The starting design is a nanobody set against small ribosomal subunit protein bS16. Every structure and outcome here is computed, and none has been measured.

Target: MAVKLRLKRIGGRQKPFYRIVAADSRSPRDGKFIEMIGTYNPVKGKDEINIDEEKALKWLNNGAEVTDTVRNIFSRKGIMEKYANSKTKASKKEVKKD

Starting nanobody, numbered sequentially along the chain: QVQLQESGGGLVQAGGSLRLSCAASGNIDSNDLMGWYRQAPGKEREFVAAIFYNGATLYADSVKGRFTISRDNAKNTVYLQMNSLKPEDTAVYYCASGDGDYWGQGTQVTVSS

Here is the predicted structure of the unmutated complex.
Amino acid sequence: MAVKLRLKRIGGRQKPFYRIVAADSRSPRDGKFIEMIGTYNPVKGKDEINIDEEKALKWLNNGAEVTDTVRNIFSRKGIMEKYANSKTKASKKEVKKD
Amino acid sequence: QVQLQESGGGLVQAGGSLRLSCAASGNIDSNDLMGWYRQAPGKEREFVAAIFYNGATLYADSVKGRFTISRDNAKNTVYLQMNSLKPEDTAVYYCASGDGDYWGQGTQVTVSS
């Protein structure tokens, strides 16, 4: 099962509000999702980002693909840096384990 | 369906400015999240900026402070004001809507040194 981390709109167009969700990459944009990772409230001048970092890193480490908007949001919260660092440590462990 | 028409690309000297436009038509619900992407020859497509219906914005770090995305909801049109252009900004610029569900054909921006 291929998983994608994407925004799912739950607010109206005049007051947009988004969940950040893990979903099967074959699922429709507005379809079911597997797990909610956080929320994104696009507020002009000062947006609000709430992310369950443990869940975000879990899905990234499991090979989930990320839409560009979610990648941008994750980068702003330092999650992509932490993911990159965890890959480096995993590579060192992988080399030591035959 | 959504149709996207980019315009405003061209050749400009380093330090110059260009303003890109993207007129959207079709299903307006898909146009609530609009964005600009770019692709230089031999490179992966790169996120540039996104704008929500209410005017909130996201920017790639590489363009923050130099590029401004805006929209006119009455015209269903999105703009990218590009200032302080560098040769590294040379690329085909694509307008996109939704979470990348629809894409325009692209407009070439070339920045000469």

The binder's CDR1 lies against the target's R9 and R13, while CDR2 settles on the patch formed by the target's L7, P16, Y18, Y40 and P42. The binder's framework meets a helix at the target's D68 and N72, and CDR3 reaches the target's R29. Each trial mutates the reference, meaning the best design so far.

## Trial 1: position 55

The binder's G55, in CDR2, grazes the target's K44. Would G to A at position 55 mature affinity? No, predicted affinity stays flat, and the reference stands. Alanine also only grazes that lysine, so its methyl probably adds little.

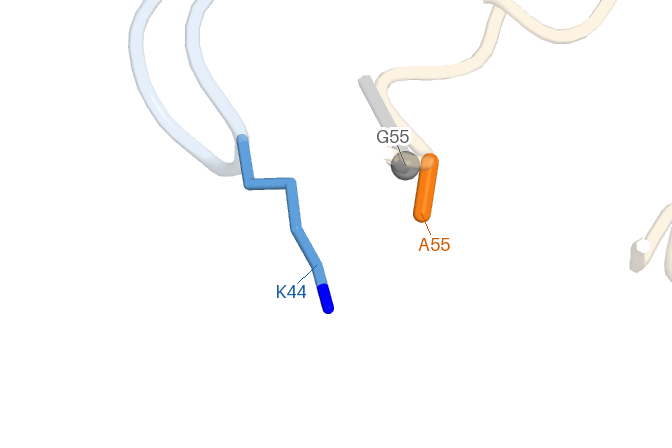
G to A at position 55 beside the target's K44, with the old side chain gray, the new one orange and target residues blue. The close-ups each come from a single predicted structure, whose polar contacts are dashed; a bond that most other predictions lack is treated as absent in the text.

## Trial 2: position 54

Next door, the binder's N54 packs against the target's P16 and hydrogen-bonds to the backbone of P42. Is N to A at position 54 harmful or helpful? Helpful, the prediction says, and this becomes the reference. Alanine rests on P42, and the binder's residues 54 and 56 form backbone hydrogen bonds with the target's K44 and P42, respectively. Removing the amide may let the loop settle closer.

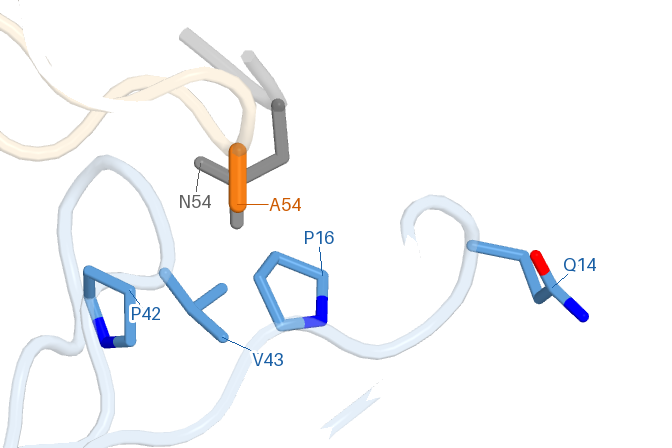
N to A at position 54, with the target's Q14, P16, P42 and V43.

## Trial 3: position 101

In CDR3, the binder's D101 forms a salt bridge with the target's R29. With D to S at position 101, is affinity lost or gained? A great deal of predicted affinity is lost. Serine finds no steady partner, and the binder's Y37 leaves the target's D68. The negative charge probably anchors this side of the interface.

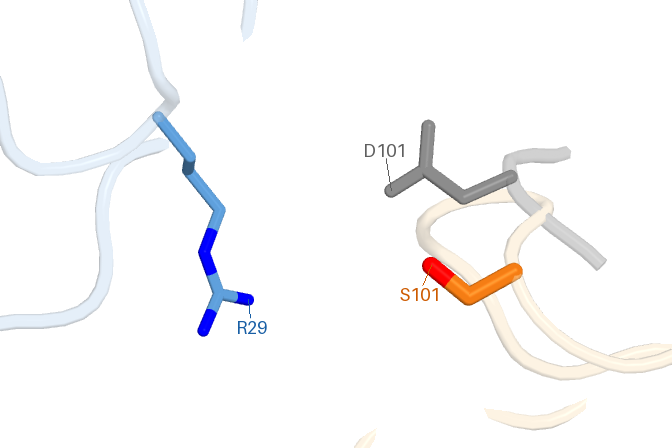
D to S at position 101, with the target's R29.

## Trial 4: positions 31 and 100

Neither the binder's N31, in CDR1, nor its G100, in CDR3, touches the target steadily. Is complex formation favored by N to T at position 31 together with G to D at position 100? It is favored in the model, and both carry forward. T31 brushes the target's R13, while D100 has no steady contact. The binder's D29 gains a backbone hydrogen bond to the target's R9, and its D32 packs against the target's R13 and P16. CDR1 may be better seated, but neither mutation can take the credit alone.

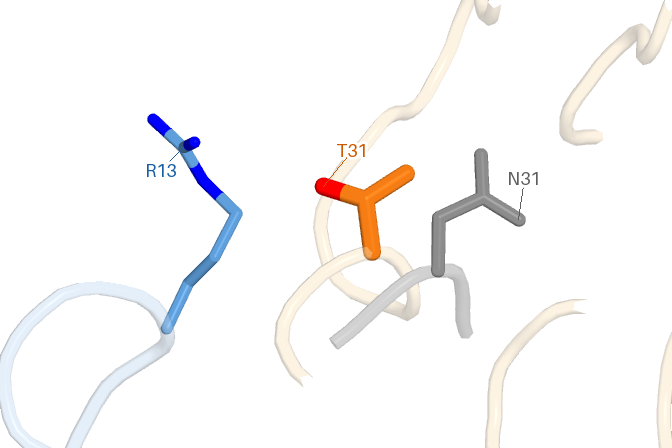
N to T at position 31, with the target's R13.

## Trial 5: position 28

The binder's I28, in CDR1, lies against the target's R13. Does E in its place, I to E at position 28, make a weaker or stronger partner? Far weaker, by prediction. Glutamate does form a salt bridge with R13, but the binder's D32 loses the target's P16 and Y18. The new charge pair seems not to repay the disturbance to the loop.

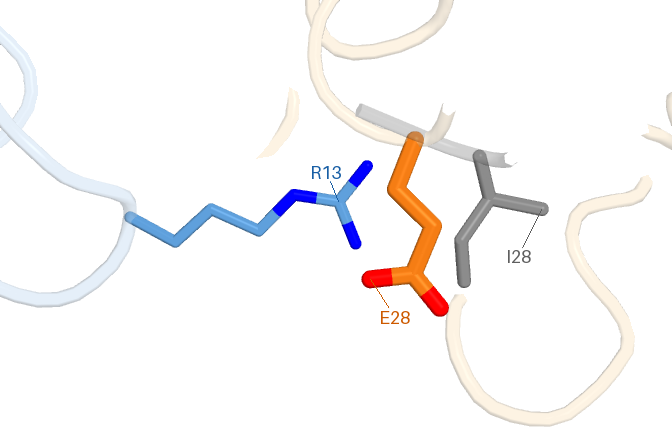
I to E at position 28, with the target's R13.

## Trial 6: position 56

The binder's A56 touches the target's P42 and D47 and shares a backbone hydrogen bond with P42. Would A to G at position 56 hurt the grip? No, binding is expected to hold steady, and the reference is unchanged. Glycine loses the packing but keeps the hydrogen bond, suggesting that the methyl is dispensable.

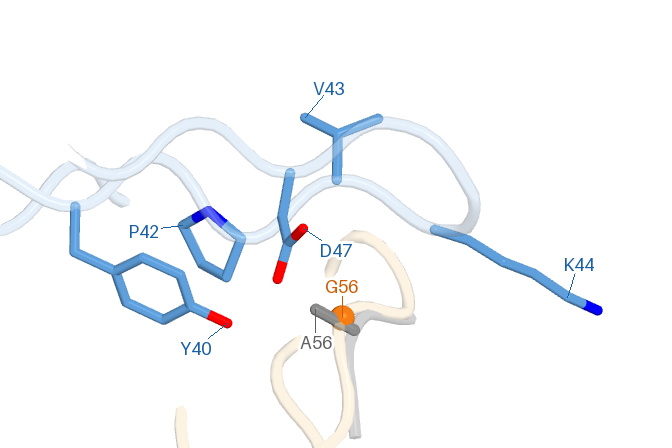
A to G at position 56, with the target's Y40, P42, V43, K44 and D47.

## Trial 7: position 50

The binder's A50, in CDR2, only just reaches the target's T69. Would A to H at position 50 count as affinity maturation? No, it sharply erodes computed affinity. Histidine presses against T69, while the binder's D99 loses its packing there. The ring may crowd a space suited to something small.

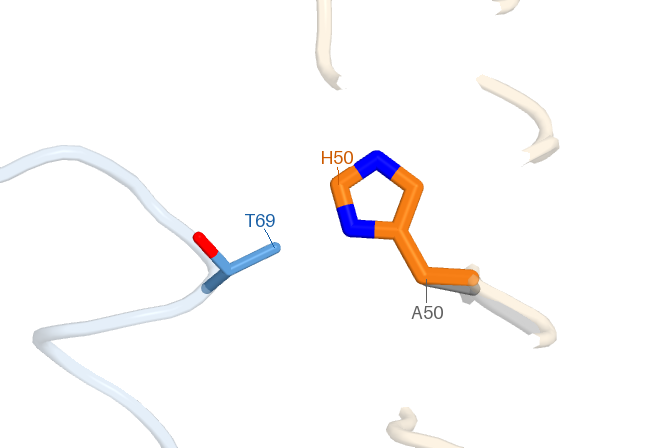
A to H at position 50, with the target's T69.

## Trial 8: position 55

In the current reference, the binder's G55 skims the target's P42 and K44. Is G to A at position 55 helpful or harmful in this setting? Neither, according to the model, so glycine stays. Alanine now leans on K44, but the binder's A56 loses its backbone bond to P42. Gains and losses may cancel.

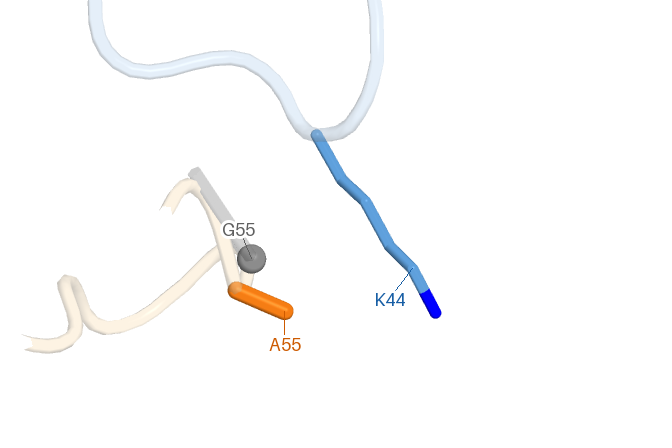
G to A at position 55, with the target's K44.

## Trial 9: position 31

The binder's T31 lightly touches the target's R13. Does T to L at position 31 gain or lose affinity? It loses predicted affinity. Leucine makes no more contact, and the binder's D32 stops packing against the target's R13 and P16. The binder's R71 also comes near R13, a like charge. Threonine may support the loop's shape better.

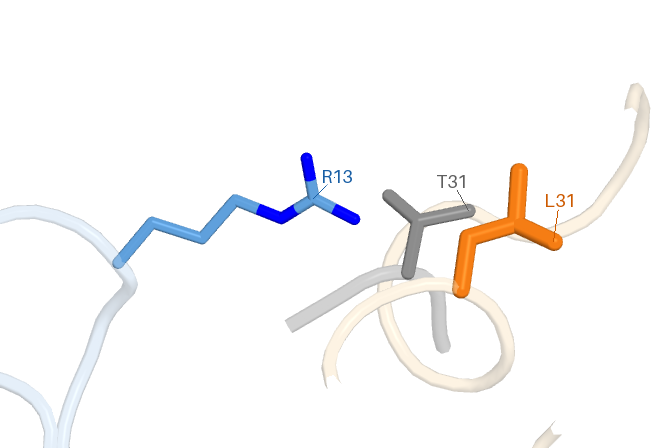
T to L at position 31, with the target's R13.

## Trial 10: positions 55 and 99

The binder's G55 skirts the target's P42 and K44, while its D99, in CDR3, packs against and hydrogen-bonds to the target's T69. Do G to Y at position 55 and D to S at position 99 favor or disfavor the complex? They strongly disfavor it in the prediction, which finds no reliable arrangement. Added bulk, a lost carboxylate or both could be responsible.

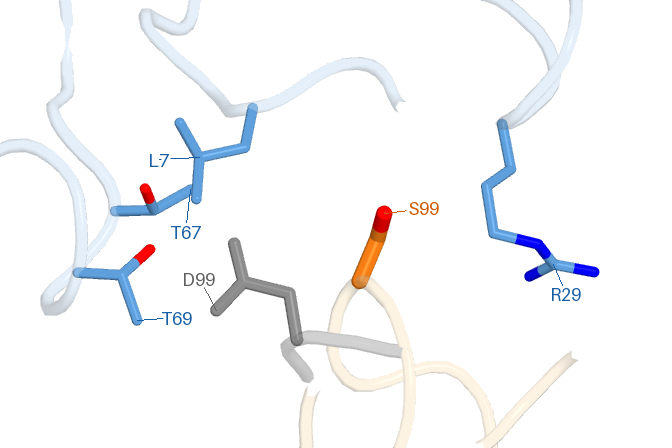
D to S at position 99, laid onto the reference's pose, with the target's L7, R29, T67 and T69.

## Trial 11: position 52

The binder's F52 nestles among the target's L7, Y18, Y40 and P42. Does F to A at position 52 give a stronger or weaker partner? A much weaker one is predicted, with no convincing placement on the target. A methyl presumably cannot fill the hydrophobic patch that the ring covers.

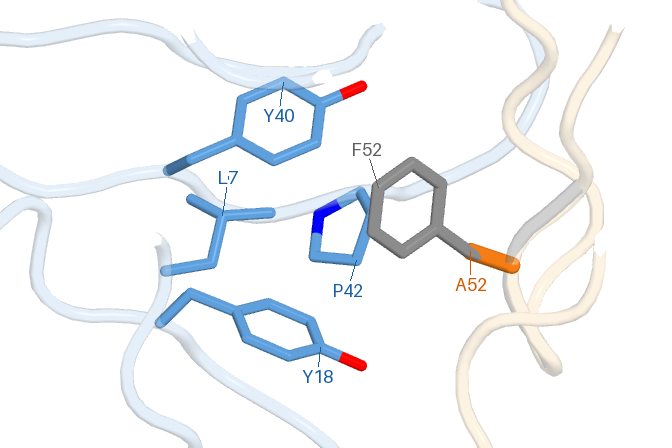
F to A at position 52, laid onto the reference's pose, with the target's L7, Y18, Y40 and P42.

## Trial 12: position 54

The binder's A54 shares a backbone hydrogen bond with the target's K44. Would A to T at position 54 hurt the grip? No, it is predicted to improve it, and this becomes the reference. Threonine packs against the target's P16 and hydrogen-bonds to the backbone of P42, while the binder's D29 gains a salt bridge with the target's R29. The original asparagine made the same local contacts, so threonine's advantage may lie in its compact, branched shape.

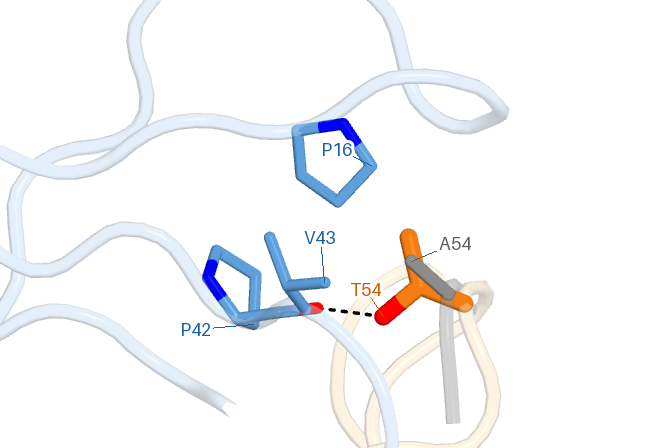
A to T at position 54, with the target's P16, P42 and V43.

## Trial 13: position 28

The binder's I28 still rests on the target's R13. Would I to E at position 28 mature affinity now? No, modelled affinity again falls steeply. Glutamate holds no steady contact this time, and the binder's D32 again loses the target's P16 and Y18. Both trials suggest that isoleucine helps keep CDR1 in place.

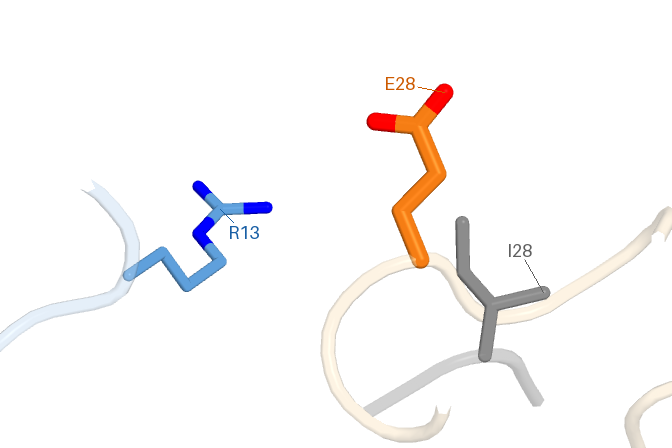
I to E at position 28, with the target's R13.

## Trial 14: position 53

The binder's Y53, in CDR2, spans the target's R13, Q14 and P16. Is Y to L at position 53 harmful or helpful? Harmful, by the computation. Leucine keeps R13 and Q14 but misses P16. A broad, flat ring probably covers this loop better.

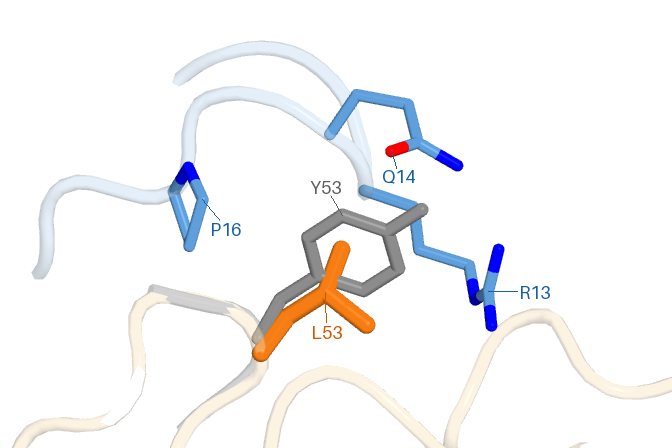
Y to L at position 53, with the target's R13, Q14 and P16.

## Trial 15: position 30

The binder's S30, in CDR1, makes glancing contact with the target's R29. Does S to P at position 30 lose or gain affinity? The predicted loss is large. Proline has no steady contact, but so small a change hardly explains the result. Its ring may restrict the loop's backbone.

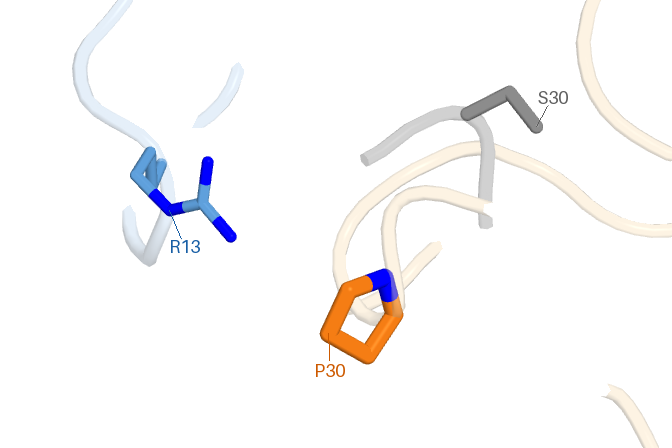
S to P at position 30, with the reference laid onto the new pose and the target's R13 shown.

## Trial 16: positions 54 and 100

The binder's T54 engages the target's P16 and P42, and its D100 now packs against the target's T67, near the like-charged D68. Is the complex favored by T to S at position 54 with D to P at position 100? It is disfavored in the model. Serine keeps the hydrogen bond to P42 but loses P16, and proline touches nothing steadily. Either loss could matter.

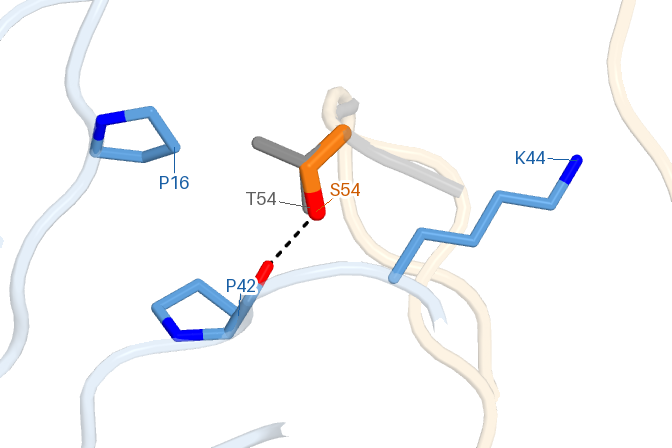
T to S at position 54, with the target's P16, P42 and K44.

## Trial 17: positions 54 and 56

The binder's T54 sits against the target's P16 and bonds to P42, which the binder's A56 also touches. Do T to W at position 54 and A to W at position 56 make a weaker or stronger partner? Far weaker, the model suggests, and no trustworthy pose emerges. The rings probably overfill this close-fitting turn, though their separate effects are unknown.

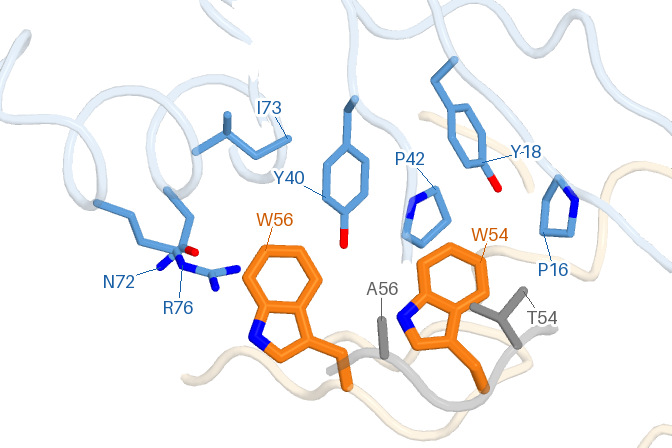
T to W at position 54 and A to W at position 56, with the target's P16, Y18, Y40, P42, N72, I73 and R76.

## What this target wants

The best design comes from trial 12, and its predicted binding is far better than the start's. Overall, it carries N to T at positions 31 and 54, and G to D at position 100.

Final nanobody: QVQLQESGGGLVQAGGSLRLSCAASGNIDSTDLMGWYRQAPGKEREFVAAIFYTGATLYADSVKGRFTISRDNAKNTVYLQMNSLKPEDTAVYYCASGDDDYWGQGTQVTVSS

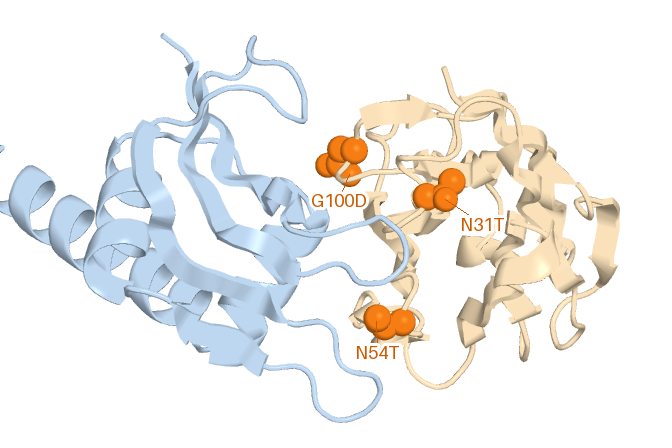
The final complex, with the target pale blue, the binder pale orange and side chains that differ from the start as orange spheres.

The predictions favor aromatic rings at binder positions 52 and 53, the first on the target's hydrophobic patch and the second along its R13 to P16 loop. At binder position 54 they favor threonine, which packs against the target's P16 while bonding to the backbone of P42. Glycine and alanine both serve at binder positions 55 and 56.

They also favor acidic residues facing the target's arginines. In the final model, the binder's D29 pairs with the target's R9 and R29, its D32 with R9, and its D101 with R6, although only D101 is tested directly. Charge does not suit every site, since the target's R13 is better met by isoleucine at binder position 28.

The predictions argue against glutamate at binder position 28, proline at 30, leucine at 31 and histidine at 50, and against giving up the rings at 52 and 53 or the charge at 101. Large rings at 54 to 56 also look risky, though they appear only in paired mutations.